# Side-chain replacements in a minibinder against a putative quinol monooxygenase

The starting design was a helical minibinder of 94 residues, modelled against a putative quinol monooxygenase from Halobacteria.

Target sequence: MATGTQHQIAMIVIHSTITFDPDRAEEARELVRELAAASQREPGAIRYRAMTDLDDEHTVRFFEQYEDEAAWRAHAESDHYRAFVDRLPDLVDEPMETINFVDVEAPHVHEFTAEEAANEA

Starting design: MLREDVEELLEILKDRLERFTEEQREELERLVRDLMEEVKDEVEKLSPEKRRKFRKYVRAMLEVVASGPVGLFEVSKRQLKLAAERIRKRVKEM

Modelled complex:
């Protein structure tokens, strides 16, 4: 966080992809829900979204935004992250992928409606 | 046996290690070697089935470390130490 004077914060953005074994999908889904819910409550987690891939119901994509390195470290050291990671070897046989963006500028968030989007076209 | 395992585990971290200085690489490699030496006796007590499950667990924990933000050595080191704690705990529970 900025101290006294606003400064750009080195944001970390992470996009991870995990394809869970189909025969473990129910357990995996529940664990992912627990992980995401707890991660969203972390003070330094700007956004934490776990999403099912439209083309593969057993593929989960994680979109994560942390305000800085310390925030990401707190997530990686959390009990909920540990609980999830401890179970991964039993839930996944496929390689996992993580794409990391470090030193990202703070997000610019813009909300708009479908009507607004159509008028801009 | 465990020496070969150490080499396989370091391969998981290869891309990360390539981004660090030689001193930083040696420090992370030492952490992996020390961990495997620390758990050696407990691993040798495991049945063949449990040993295979343990190896899978260890590889997964290092894959998690390898998945973190690249170029952040102190973060990588802390994550490797955390993984080591998980691994030490797991072998004793098996």
């Amino acid at each position: 966080m900025a101290t006294g004077t606003q400064h750009q914060i080195a944001m970390i953005v992470i996009h991870s992809t995990i394809t869970f074994d189909p025969d473990r999908a129910e357990e995996a889904r529940e664990l992912v829900r627990e992980l995401a819910a707890a991660s969203q409550r972390e003070p330094g987690a700007i956004r934490y979204r776990a999403m099912t891939d439209l083309d593969d119901e057993h593929t989960v994509r994680f979109f994560e935004q942390y305000e800085d390195e310390a925030a990401w470290r707190a997530h990686a050291e959390s009990d909920h992250y540990r609980a999830f990671v401890d179970r991964l070897p039993d839930l996944v046989d496929e390689p996992m992928e993580t794409i990391n963006f470090v030193d990202v500028e703070a997000p610019h968030v813009h909300e708009f409606t479908a009507e607004e989007a159509a008028n801009e076209a | 046996m465990l020496r070969e395992d150490v080499e396989e585990l370091l391969e998981i971290l290869k891309d990360r290690l390539e981004r660090f200085t030689e001193e930083q690489r040696e420090e992370l490699e030492r952490l992996v070697r020390d961990l495997m030496e620390e758990v050696k006796d407990e691993v040798e007590k495991l049945s063949p089935e449990k040993r295979r499950k343990f190896r899978k667990y260890v590889r997964a924990m290092l894959e998690v470390v390898a998945s973190g933000p690249v170029g952040l050595f102190e973060v990588s080191k802390r994550q490797l130490k955390l993984a080591a704690e998980r691994i030490r705990k797991r072998v004793k529970e098996m």

The binder met the target with its third and fourth helices and the loop between them. Helix 3 lay across target Tyr81, Val85 and Pro89 and made polar contacts with target Asp86 and Asp93. In the loop, binder Pro69 rested against target Ile12, Trp72 and Val102. Helix 4 ran along a helical surface bearing target Glu69, Trp72, Arg73, Glu77 and Arg82. All structures and outcomes here were computed, and none was measured in an experiment.

## Tyr57→Phe

With Tyr57→Phe in helix 3, the binder was predicted to bind worse. The tyrosine had hydrogen-bonded to target Asp86 and leaned on target Pro89. Phenylalanine lacks the hydroxyl, a likely cause, although the mutant's placement was too uncertain to confirm this.

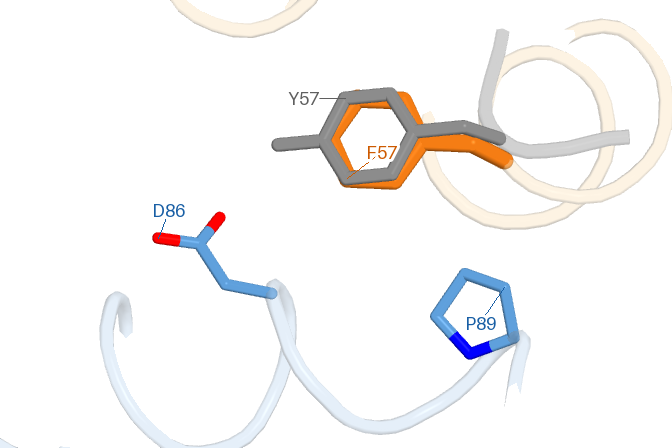
Tyr57→Phe near target Asp86 and Pro89, with the old side chain in gray, the new one in orange and target residues in blue. These views use one predicted model apiece and draw its polar contacts as dashes; a bond that most other predictions lack is treated as absent in the text.

## Leu72→Arg

The loop replacement Leu72→Arg brought a large predicted gain. Leucine had made no consistent contact, whereas arginine formed a salt bridge with target Glu69, apparently outweighing the nearby positive charge of target Arg73. Elsewhere, binder Val70 settled against target Glu69 and Trp72, binder Arg90 paired with target Asp90, and some other packing was lost. This mutant became the working design.

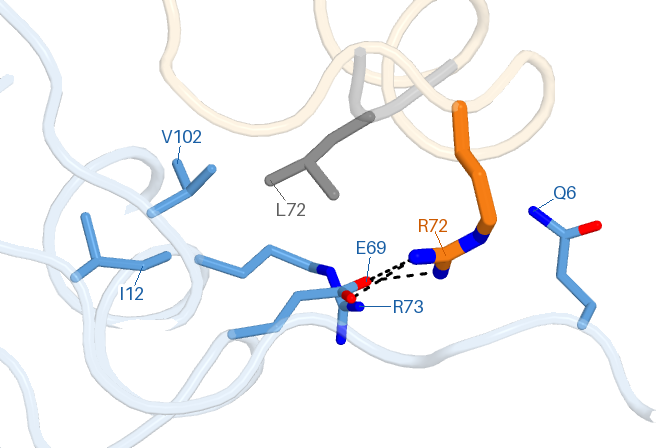
Leu72→Arg shown with target Ile12, Glu69, Arg73 and Val102.

## Arg78→Glu

Arg78→Glu in helix 4 was predicted to be harmful and was not kept. Arginine had lain against target Glu77 and formed a salt bridge with it. Glutamate paired with target Arg73 instead, but put a negative charge beside that same Glu77. With opposite charges side by side on the target, the new attraction probably failed to repay the lost contact and added repulsion.

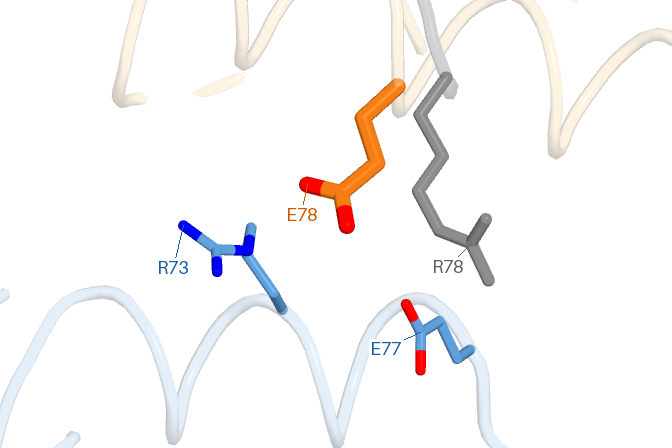
Arg78→Glu beside target Arg73 and Glu77.

## Gly68→Met and Lys81→Glu

The modelled interface improved with Gly68→Met in the loop and Lys81→Glu in helix 4. Glycine had only grazed target Trp72 and Asn100, while methionine laid a flexible, nonpolar side chain against the tryptophan. Binder Val64 regained contact with target Val85, and binder Gln79 left target Trp72. Binder position 81 made no lasting contact in either form, so methionine seemed the likelier contributor, though it was not tested alone. Both replacements entered the working design.

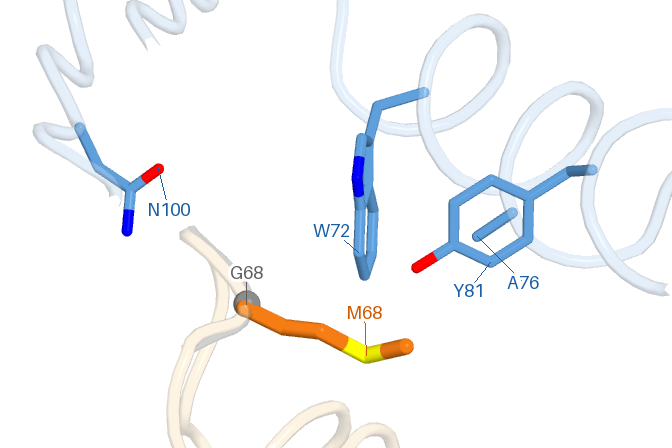
Gly68→Met among target Trp72, Ala76, Tyr81 and Asn100.

## Ala60→Val

Predicted binding was about the same after Ala60→Val in helix 3. Both side chains rested on target Pro89, so the extra bulk seemed to fit without finding a new partner. Alanine was retained.

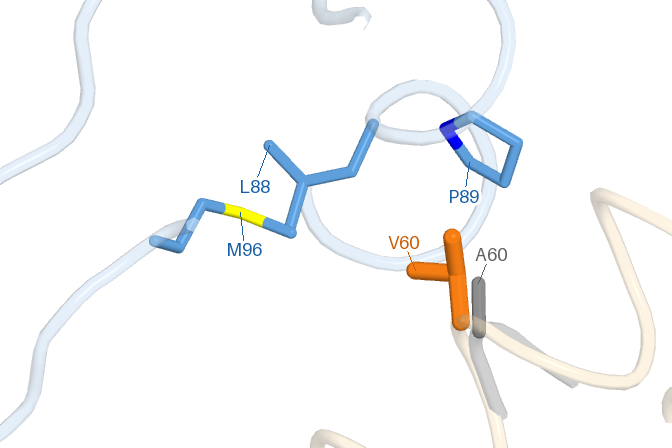
Ala60→Val near target Leu88, Pro89 and Met96.

## Pro69→Asn and Gln79→Arg

Combining Pro69→Asn in the loop with Gln79→Arg in helix 4 caused a large predicted loss. Proline had nestled among target Ile12, Ile14, Trp72 and Asn100, and glutamine had hydrogen-bonded to target Glu77. The mutant could not be placed reliably. A polar, more flexible asparagine may have suited the largely nonpolar patch poorly, but the arginine could also have contributed.

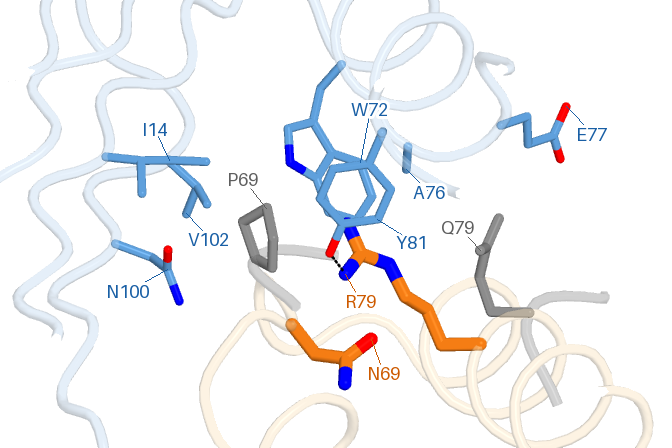
Pro69→Asn and Gln79→Arg with target Ile14, Trp72, Glu77 and Asn100.

## Val70→Ile

Val70→Ile in the loop was predicted to be harmless but offered no advantage. Isoleucine preserved valine's contacts with target Glu69 and Trp72 and also reached target Ile12. That added packing apparently counted for little, and valine stayed.

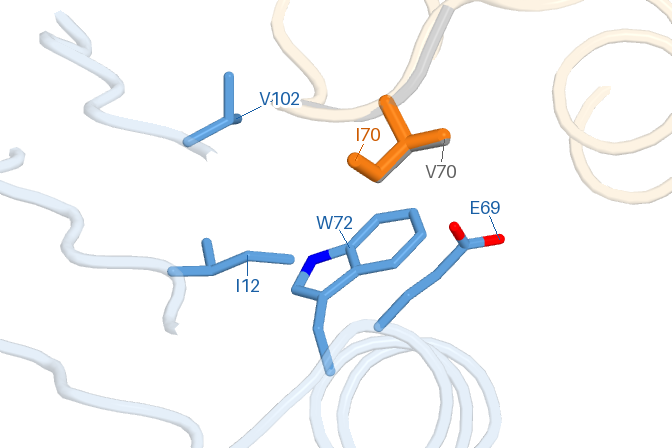
Val70→Ile alongside target Ile12, Glu69, Trp72 and Val102.

## Pro69→Arg and Arg90→Gly

The mutant carrying Pro69→Arg and Arg90→Gly was predicted to bind far worse. It gave up the loop proline that had fitted against target Ile12, Ile14 and Trp72, along with the helix 4 arginine that had paired with target Asp86 and Asp90. No dependable binding arrangement emerged. A charge in the nonpolar patch, the missing salt bridges or both could have been responsible.

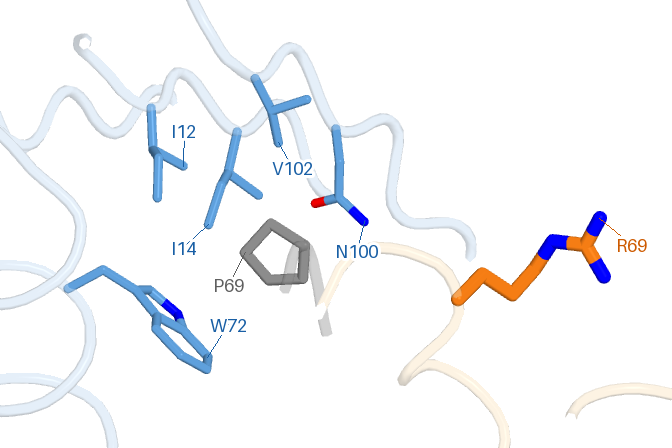
Pro69→Arg laid onto the earlier design's pose, with target Ile12, Ile14, Trp72, Asn100 and Val102.

## Met61→His and Val75→Pro

The modelled interface deteriorated sharply with Met61→His in helix 3 and Val75→Pro in helix 4. Methionine had covered target Val85 and Pro89; histidine kept the valine contact and hydrogen-bonded to target Arg82 and Asp86. Binder position 75 lost its hold on target Trp72, as did binder Val70. Proline may have distorted the helix and adjoining loop, but the two replacements' effects could not be separated.

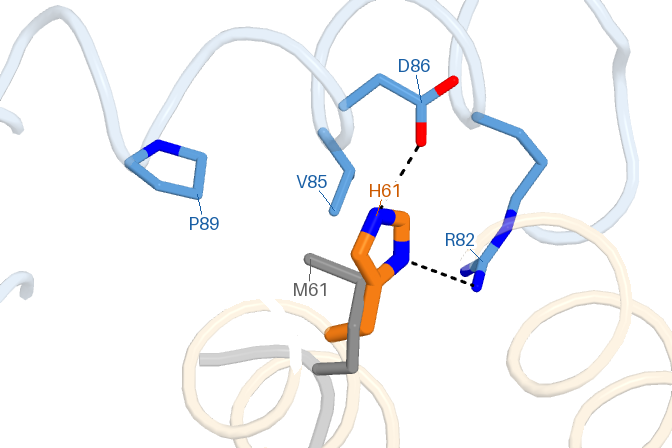
Met61→His near target Arg82, Val85, Asp86 and Pro89.

## Tyr57→Met and Val64→Leu

Together, Tyr57→Met and Val64→Leu in helix 3 were expected to reduce affinity greatly. Methionine touched target Pro89 but lost tyrosine's hydrogen bond and packing with target Asp86. Leucine stayed on target Val85 and added target Leu88, while binder Met61 slipped off target Pro89. Losing the tyrosine was a plausible cause, given the phenylalanine result, though leucine's share remained unknown.

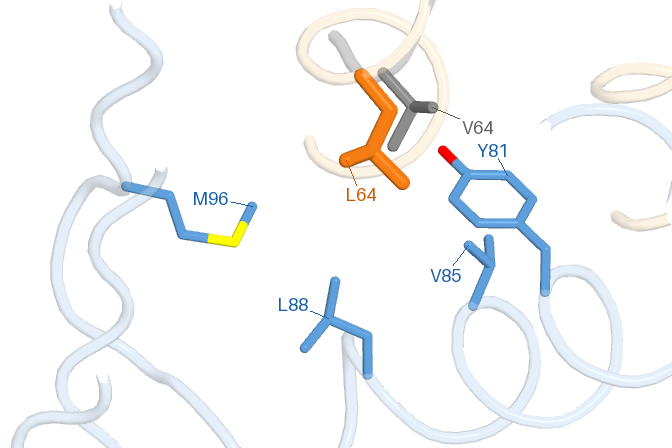
Val64→Leu among target Tyr81, Val85, Leu88 and Met96.

## Val70→Phe

Val70→Phe left predicted binding essentially unchanged. The ring extended this loop position's contacts from target Glu69 and Trp72 to target Ile12 and Val102 as well. However, binder Met61 lost target Pro89 and binder Val64 lost target Val85, so gains and losses may have cancelled. The replacement was not adopted.

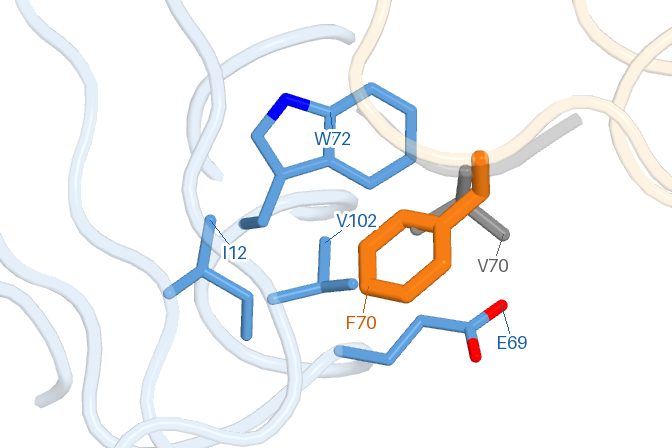
Val70→Phe with target Ile12, Glu69, Trp72 and Val102.

## Val70→Ile and Gly71→Tyr

The loop pair Val70→Ile and Gly71→Tyr gave neither a predicted gain nor a loss. Isoleucine added target Ile9 and Ile12 to valine's partners, while tyrosine, like glycine before it, found no stable contact. Extra nonpolar contact here again seemed to add little, and neither replacement was kept.

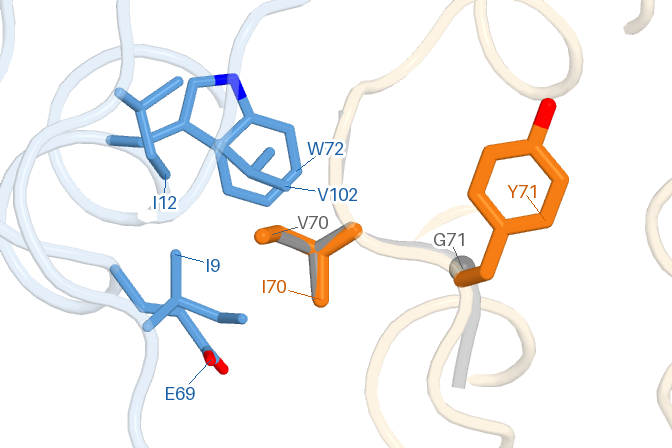
Val70→Ile and Gly71→Tyr shown with target Ile9, Ile12, Glu69 and Trp72.

## Met68→Tyr

The modelled interface fared about equally well with Met68→Tyr. Like methionine, tyrosine lay against target Trp72, and it also packed with and hydrogen-bonded to target Tyr81. Binder Met61 lost contact with target Pro89, perhaps offsetting those additions. Methionine remained in the working design.

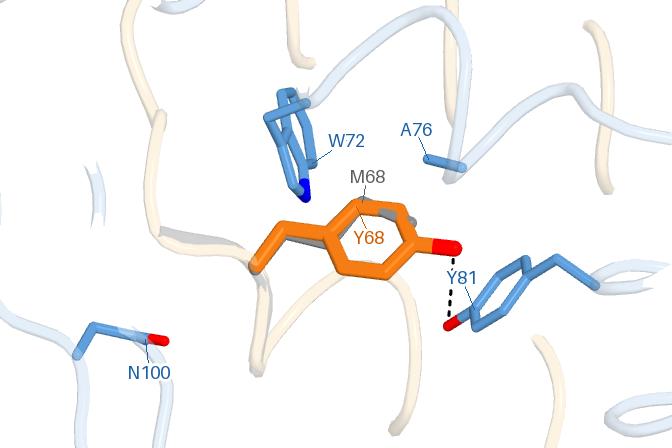
Met68→Tyr beside target Trp72, Ala76, Tyr81 and Asn100.

## Thr21→Asn and Met68→Leu

A predicted loss followed Thr21→Asn and Met68→Leu, which lay in separate loops. Binder position 21 had no persistent contact before or after, and leucine still met target Trp72. Binder Val64 lost target Val85, but that had also happened without penalty in the Val70→Phe mutant. The contacts therefore did not clearly explain this result.

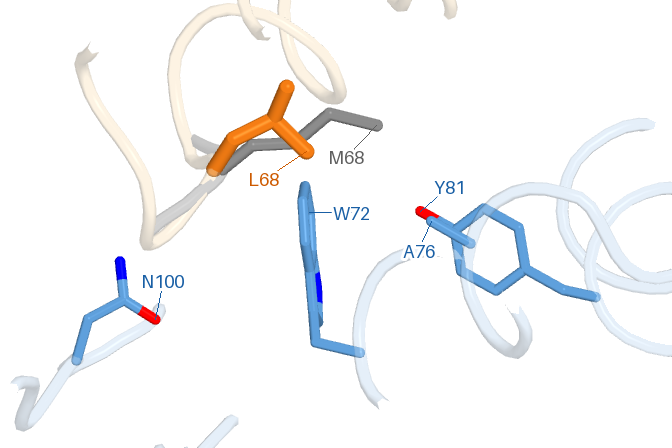
Met68→Leu near target Trp72, Ala76, Tyr81 and Asn100.

## Arg90→Pro

Arg90→Pro in helix 4 was predicted to be very harmful. Arginine had formed salt bridges with target Asp86 and Asp90, and the mutant had no trustworthy position on the target. Proline both removes the charge and interrupts helical hydrogen bonding, so either effect could have mattered.

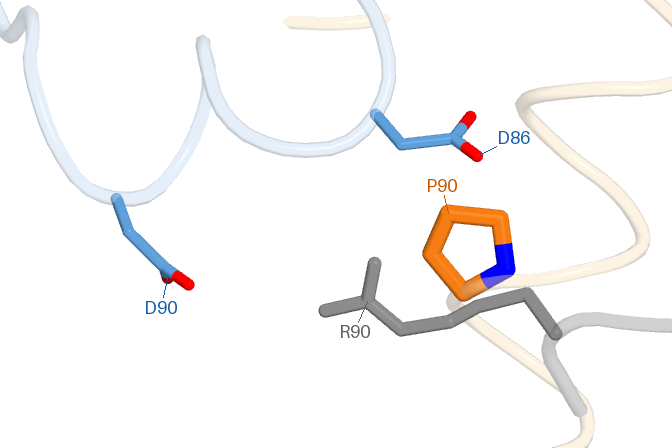
Arg90→Pro with target Asp86 and Asp90.

## Tyr57→Asn

After Tyr57→Asn, the binder was predicted to bind much worse. Tyrosine had both packed against and hydrogen-bonded to target Asp86, whereas the mutant's contacts could not be assigned with confidence. Asparagine can form hydrogen bonds, but it probably lacked the ring's reach and packing surface.

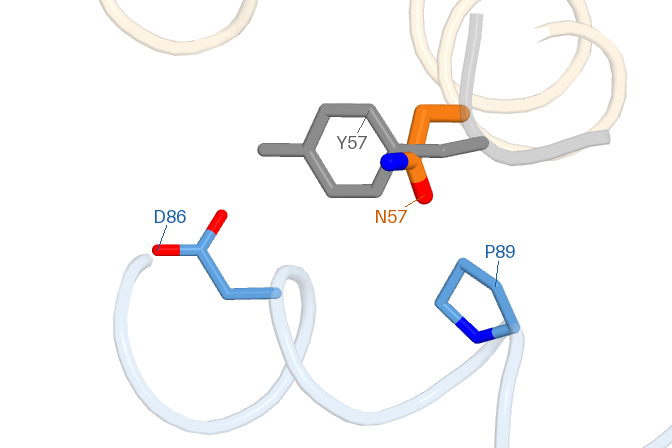
Tyr57→Asn near target Asp86 and Pro89.

## Met68→Lys and Arg78→His

Met68→Lys in the loop and Arg78→His in helix 4 were together expected to reduce affinity severely. Methionine had rested on target Trp72, and arginine had paired with target Glu77. No reliable complex was obtained for the mutant. Lysine introduced charge at a nonpolar contact, and the shorter, mostly neutral histidine was unlikely to preserve the salt bridge, but neither could be blamed alone.

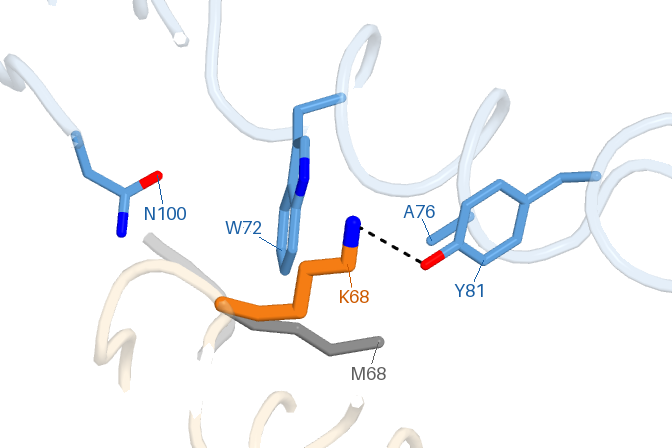
Met68→Lys among target Trp72, Ala76, Tyr81 and Asn100.

## The final design and what the target favored

The best design carried Leu72→Arg, Gly68→Met and Lys81→Glu. It was predicted to bind far better than the starting design, and its interface was modelled with confidence.

Final design: MLREDVEELLEILKDRLERFTEEQREELERLVRDLMEEVKDEVEKLSPEKRRKFRKYVRAMLEVVASMPVGRFEVSKRQLELAAERIRKRVKEM

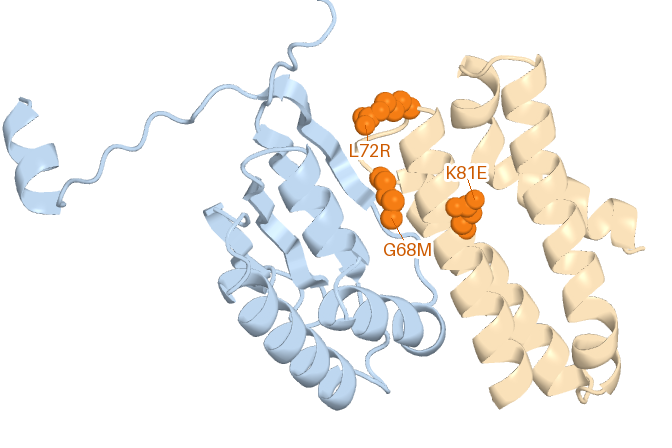
The whole final complex, with the target in pale blue, the binder in pale orange and side chains that differ from the start as orange spheres.

The predictions favored a nonpolar loop against target Trp72 and the nearby strand residues Ile12 and Ile14. Binder Pro69 sat at its centre, with methionine or tyrosine at binder position 68 and support from binder Val75. Valine sufficed at binder position 70. Along helix 3, binder Ala60, Met61 and Val64 covered target Val85 and Pro89, while binder Tyr57 appeared to need both its ring and its hydroxyl to engage target Asp86.

Around that core, the predictions favored arginines facing acidic residues: binder Arg72 with target Glu69, binder Arg78 with target Glu77, and binder Arg90 with target Asp86 and Asp90. They disfavored reversing the charge at binder position 78 and putting proline into helix 4. Polar or charged residues at binder position 69 and lysine at 68 also looked best avoided, although that evidence came only from paired replacements. Larger side chains at binder positions 60 and 70 were tolerated but brought no predicted gain.